Reading a binder interface: a minibinder against a Nudix hydrolase

Target, a Nudix hydrolase (7,8-dihydro-8-oxoguanine triphosphatase) from the Microgenomates group: MSKYVNYEIKVFLVLTNRKGTLLLLQNNHRGSIIHGYVNPPAGHLEIGETINDAVRRETKEEMGVEKLEGIEIKGVVNVFGFKELPVLMFVVSAKVPNGENPTDHGEGTPIWVNPEELGSHKVLEDVEKIVKLSQKTPVGDFFQAVSKFEDRKLVSFKVDS
Starting design, a minibinder of 85 residues: SLRERRAELEAEFRELAGEIAPYAREAGGPDPAEELEKAKNAEALRGLEFKLRIRKAKGATDEERRLYRRLTRVLDDLIDVIEAQ

The site on the target had three parts. One was acidic: E58, E61 and E62 on a helix, with E46 and E107 on nearby loops and a lone positive residue, R57, among them. These helix glutamates belong to the conserved motif with which Nudix enzymes hold metal ions. The second part was a loop running from H29 to I33, rich in exposed backbone. The third was an edge formed by H44 on a strand and K83, E84 and L85 on a loop.

The starting binder met this surface with three helices. In helix 1, L9 sat against the target's G31. In helix 3, R46 lay against E84, R53 hydrogen-bonded to H44, and K56 formed salt bridges with E46 and E61. In helix 4, R65 and R69 faced the acids, R73 reached H29 and the backbone of G106, D77 rested on S32, and D80 paired with K83. Nothing here was measured in a laboratory: the structures and the outcomes alike are computed predictions.

Each step below was compared with the working design, the best found up to that point.

Step 1 joined K56F in helix 3 to D77E in helix 4. Predicted affinity was much lower, and the working design stayed as it was. K56 had paired with the target's E46 and E61, and D77 had rested on S32. The model could not place the altered binder with confidence, so its new contacts cannot be read. A likely factor is that phenylalanine carries no charge to offer the two acids, though the pair of changes was not separated.

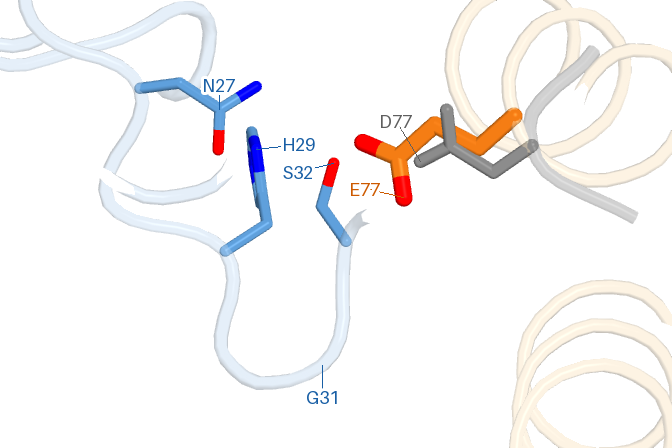
Close-up of D77E, with the old side chain gray, the new one orange, and the target's N27, H29, G31 and S32 blue. Only one of the repeated predictions is pictured each time, with dashes for its possible hydrogen bonds; the description keeps to bonds found in a majority of the models.

Step 2 was A57P, one change in helix 3. It underperformed the working design in silico and was not kept. A57 had only grazed the target's E46, and P57 held no lasting contact. The larger effect was next door: K56 lost its salt bridge with E61, and R73 in helix 4 came away from H29. Proline fits poorly inside a helix, so it probably disturbed the binder's own shape.

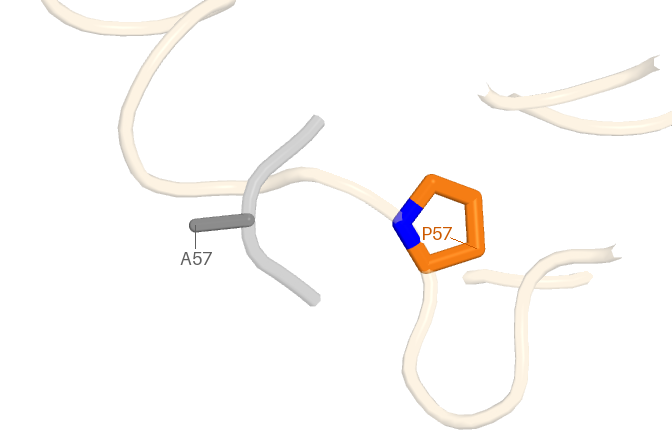
Close-up of A57P, with the old binder laid onto the new pose; no target residue is close enough to be drawn.

Step 3 tried A57P again, now with R3D in helix 1. Computed binding went down, and the working design stood. Residue 3 had no steady contact with the target as arginine or as aspartate. K56 again lost its salt bridge with E61, and R73 lost its hydrogen bond to the backbone of G106. The proline offers the same likely explanation as before, while the effect of R3D remains unknown.

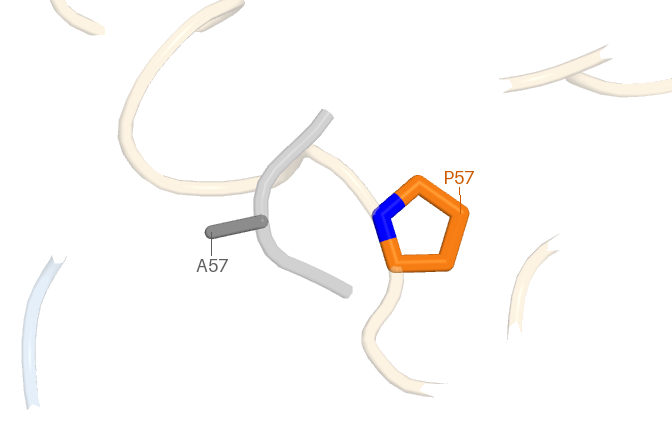
Close-up of A57P from the paired change, with the old binder laid onto the new pose; no target residue is close enough to be drawn.

Step 4 was R53Q + R69T, in helices 3 and 4. The result was a large predicted loss, so neither change was carried forward. R53 had hydrogen-bonded to the target's H44 and lain against it. R69 had formed salt bridges with E58, E61, E62 and E107. No trustworthy placement came out for the new pair. Both changes removed a positive charge, which probably matters most at 69, among four acids.

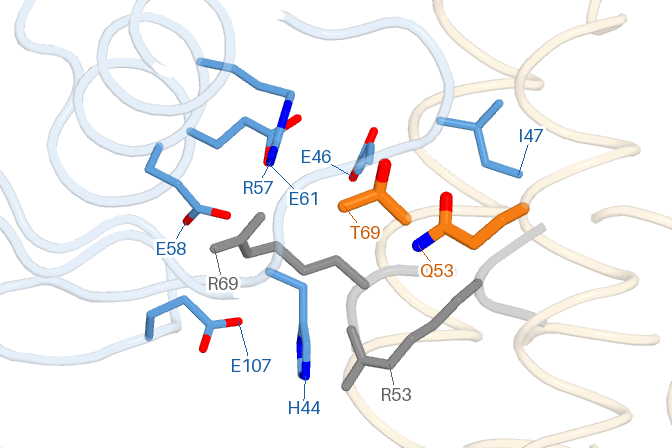
Close-up of R53Q and R69T, with the target's H44, E46, I47, R57, E58, E61 and E107 drawn.

Step 5 was R25A + R69H + R73K, the first in helix 1 and the others in helix 4. Predicted binding was greatly reduced, and the working design was unchanged. R25 had touched nothing steadily, whereas R69 held the acidic cluster and R73 reached H29 and the backbone of G106. The new pose was again too uncertain to read. Histidine is usually mostly neutral near physiological pH, so R69H may have weakened the pull toward the acids, but three changes were made at once.

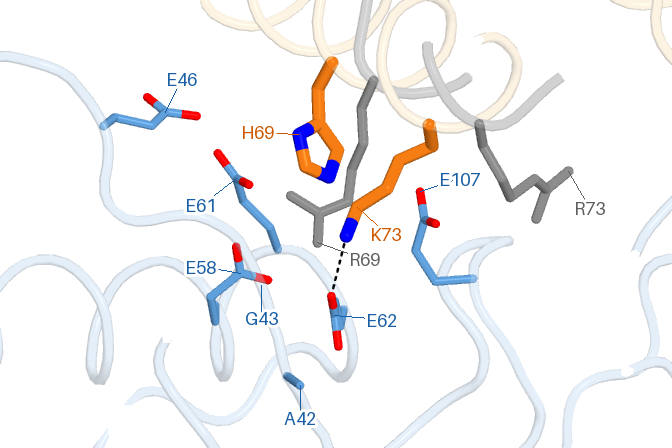
Close-up of R69H and R73K, with the target's A42, G43, E46, E58, E61, E62 and E107 drawn.

Step 6 was E8I, in helix 1. Predicted affinity was higher, and I8 became part of the working design. E8 had made no steady contact with the target; I8 grazed G31. Nearby, the binder's R5 gained a hydrogen bond to the backbone of R30. An apolar side chain may suit this spot better than a charged one without a partner, though such a light touch explains the gain only in part.

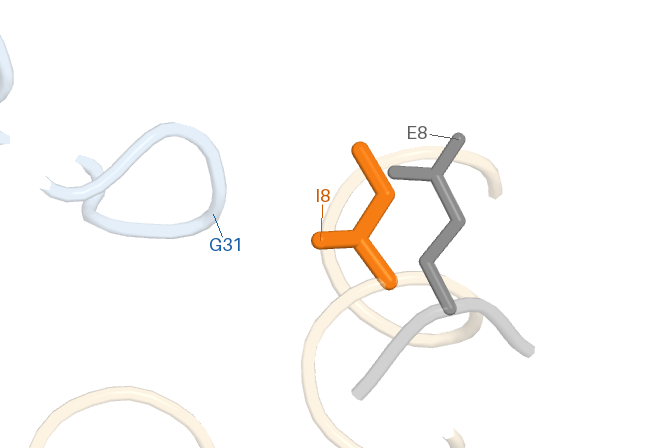
Close-up of E8I, with the target's G31 drawn.

Step 7 was L9E + V74L, in helices 1 and 4. Predicted binding was essentially unchanged, and neither change was kept. L9 had rested on the target's G31; E9 did so too and added a hydrogen bond to that residue's backbone. L74, like V74, only brushed H29. I8 settled against R30 and G31, and R46 against L85, but R73 lost a hydrogen bond to the backbone of E107. These gains and losses may have roughly cancelled.

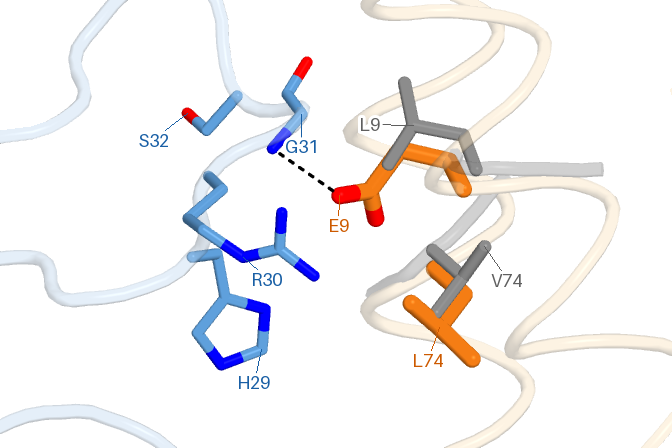
Close-up of L9E and V74L, with the target's H29, R30, G31 and S32 drawn.

Step 8 was R46Y + R53A + K56R, all in helix 3. It brought a predicted loss, and the working design kept its original residues. Y46 exchanged a contact with the target's E84 for contacts with K83 and L85. A53 gave up the hydrogen bond to H44. R56 kept the salt bridge with E46 but not the one with E61. Alanine is too small and apolar to replace what R53 did, which may account for part of the drop; the three effects were not separated.

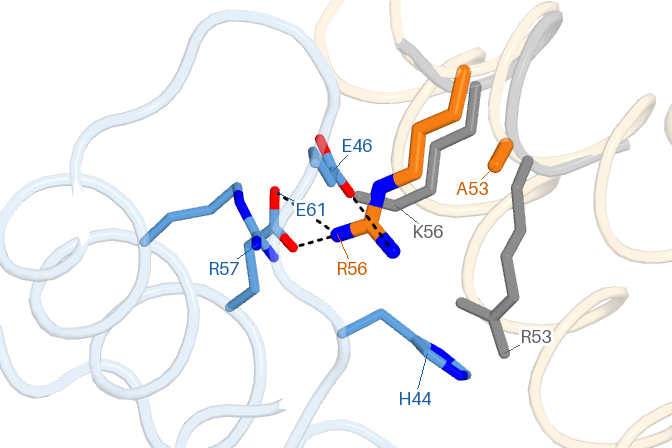
Close-up of R53A and K56R, with the target's H44, E46, R57 and E61 drawn.

Step 9 was A60K + R69H, the first in a loop and the second in helix 4. Computed binding went down, and both changes were dropped. Residue 60 had no steady contact before or after. R69 had bridged E58, E61, E62 and E107, while H69 merely skimmed E61 and E62. R65 also lost its salt bridges with E46 and E61, although R73 gained one with E62. The likely reason is weaker positive charge at 69, facing the acids.

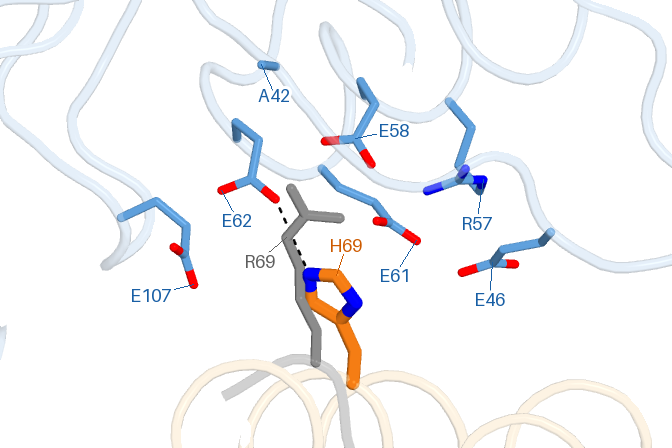
Close-up of R69H, with the target's A42, E46, R57, E58, E61, E62 and E107 drawn.

Step 10 was L9T + R53Y, in helices 1 and 3. The pair underperformed in silico, and the working design stayed put. T9 replaced leucine's contact with a hydrogen bond to the backbone of the target's G31. Y53 still lay against H44 but no longer hydrogen-bonded to it, and K56 lost its salt bridge with E61. Tyrosine keeps the bulk of arginine but not its charge, which may be part of the cause.

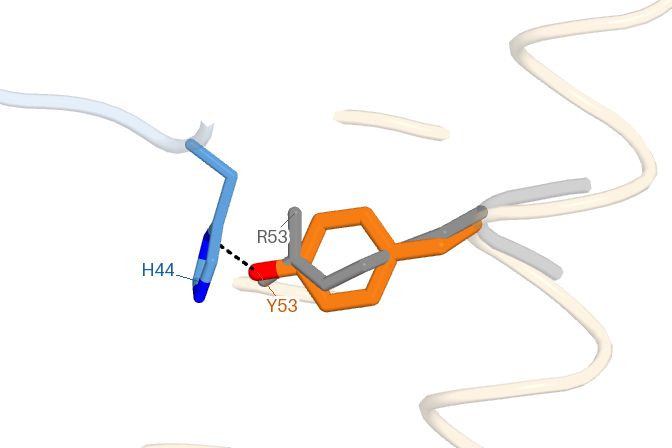
Close-up of R53Y, with the target's H44 drawn.

Step 11 was R5K + L9N, both in helix 1. Predicted binding was improved, and K5 and N9 joined I8 in the working design. K5 kept R5's hydrogen bonds to the backbone of the target's R30 and S32, and its contact with G31, while also touching S32. N9 stayed against G31 and added a hydrogen bond to its backbone. R69 lost some contact with E62 and E107. Polar side chains probably suit this exposed backbone, but the credit cannot be divided between the two.

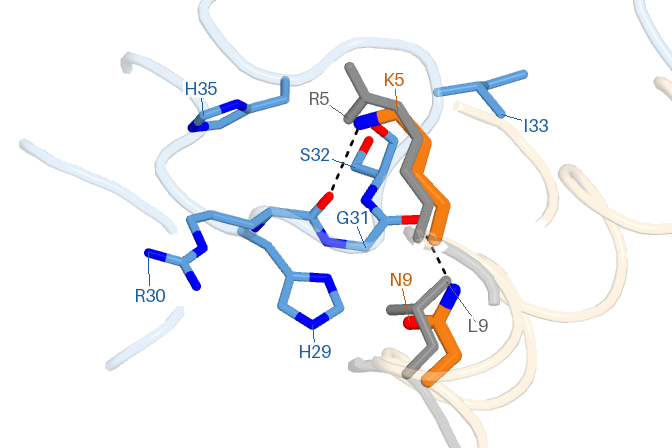
Close-up of R5K and L9N, with the target's H29, R30, G31, S32, I33 and H35 drawn.

Step 12 was V81N, in helix 4. Predicted affinity was lower, and V81 was retained. The valine had rested against the target's I33. N81 made a hydrogen bond to the backbone of G31 instead. The likely reason is the loss of an apolar match with I33, which the new polar contact did not repay.

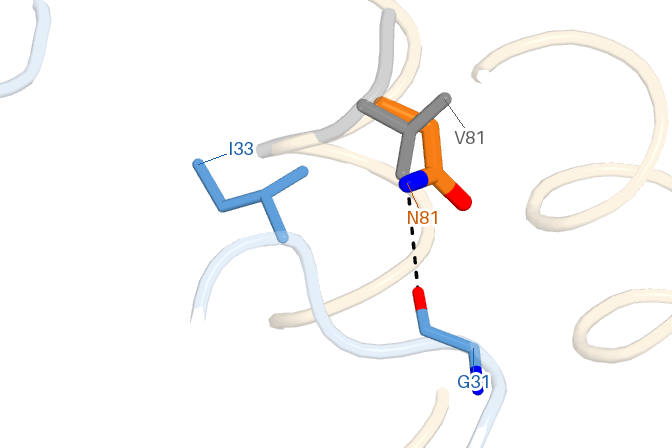
Close-up of V81N, with the target's G31 and I33 drawn.

Step 13 was R46K + E49Q + D77S, two changes in helix 3 and one in helix 4. Predicted binding was reduced, and none was adopted. K46 gained a salt bridge with the target's E84 but gave up R46's contact with L85. Q49 lost a faint touch on H44. D77 had hydrogen-bonded to H29 and lain against it and S32, whereas S77 only grazed that loop. Serine is smaller and uncharged, which may explain the weaker hold there, if not the whole result.

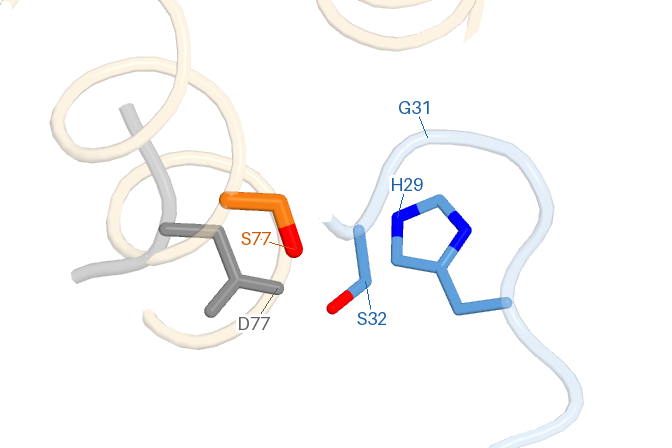
Close-up of D77S, with the target's H29, G31 and S32 drawn.

Step 14 was I8W + R73K, in helices 1 and 4. Computed binding held level, and the working design kept I8 and R73. W8 lay against the target's R30, as I8 had. K73 preserved both the contact and the salt bridge with E107. R69 gained contact with E107, while R65 lost its salt bridge with E46. Both replacements kept the general character of the old side chain, apolar at 8 and positive at 73, which fits the level result.

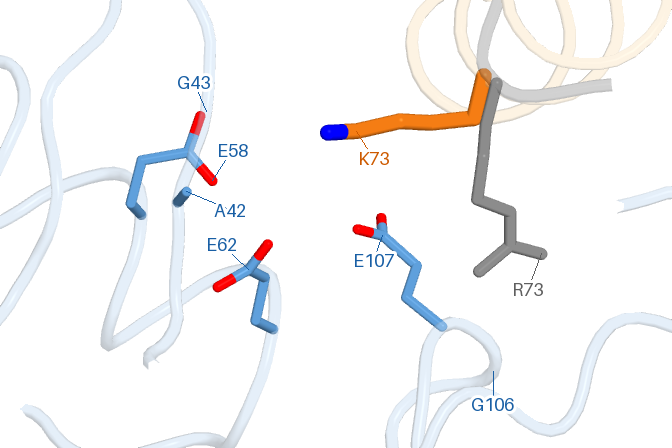
Close-up of R73K, with the target's A42, G43, E58, E62, G106 and E107 drawn.

Step 15 was K5E, in helix 1. It neither outperformed nor underperformed the working design in silico, and K5 remained. The lysine had hydrogen-bonded to the backbone of the target's R30 and S32 and touched G31 and S32; E5 kept only the contact with G31. The contacts alone would suggest a loss, so they do not explain this outcome.

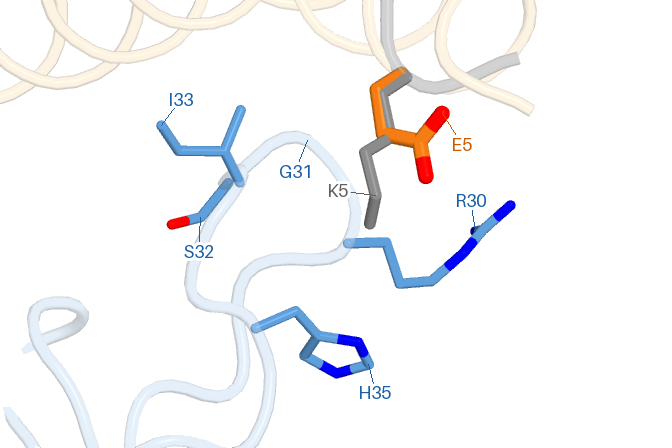
Close-up of K5E, with the target's R30, G31, S32, I33 and H35 drawn.

Step 16 was A57V + G59A + L71M, in helix 3, the loop after it, and helix 4. The trio outperformed the working design in silico, and all three changes were carried forward. V57 lightly touched the target's I47 where A57 had grazed E46; residues 59 and 71 made no steady contact before or after. Elsewhere R73 gained salt bridges with E58 and E62, and R69 gained contact with E107, while R65 lost its link to E46. Better charge pairing at the acids may have helped, but which change brought it about is unknown.

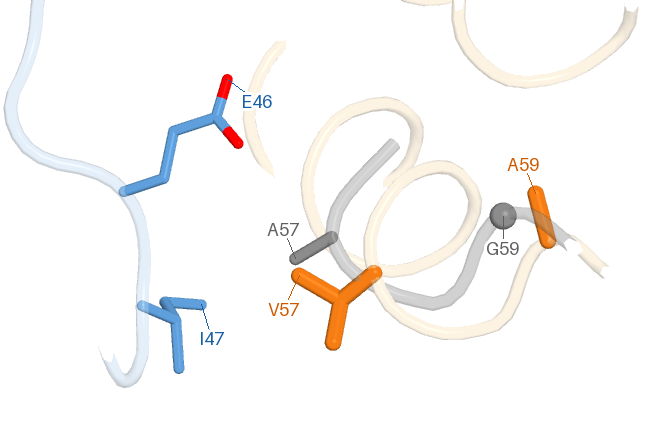
Close-up of A57V and G59A, with the target's E46 and I47 drawn.

The design from step 16 was the best of the run, with predicted affinity far higher than that of the start. It carries R5K + E8I + L9N + A57V + G59A + L71M.
Final design: SLREKRAINEAEFRELAGEIAPYAREAGGPDPAEELEKAKNAEALRGLEFKLRIRKVKAATDEERRLYRRMTRVLDDLIDVIEAQ

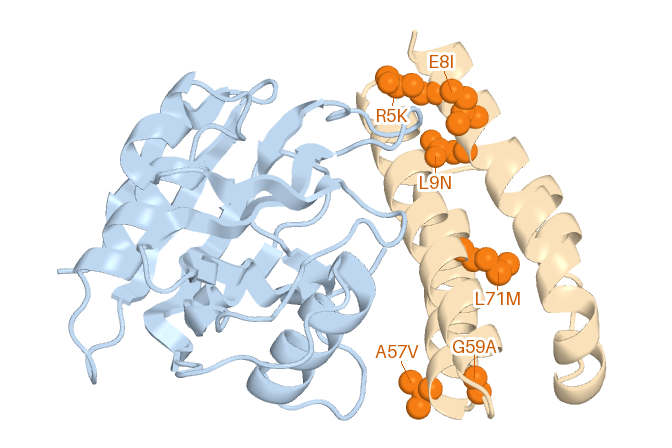
The whole final complex, with the target pale blue, the binder pale orange, and the side chains that differ from the start shown as orange spheres.

What does this target want from a binder? Above all, the predictions favor positive charge facing E46, E58, E61, E62 and E107. Position 69 makes the strongest case for arginine: threonine and histidine there appeared only in steps that lost, though always with other changes. Position 56 favors lysine, with the same doubt. At 73, lysine seemed an acceptable stand-in for arginine in step 14.

Position 53 favors an arginine against H44; glutamine, alanine and tyrosine all came in losing combinations. Position 81 favors an apolar side chain against I33, and here a single change supports the point. At 77, aspartate near H29 and S32 is the safer choice, since glutamate and serine both came in losing groups.

Along the loop from R30 to S32, the predictions favor an apolar residue at 8. Positions 5 and 9 look more tolerant: lysine and asparagine came in together with a gain, but glutamate at either place made little difference.

The things to avoid are stripping positive charge from the acidic patch, putting a polar residue at 81, and placing proline at 57, where valine was accepted within a successful group.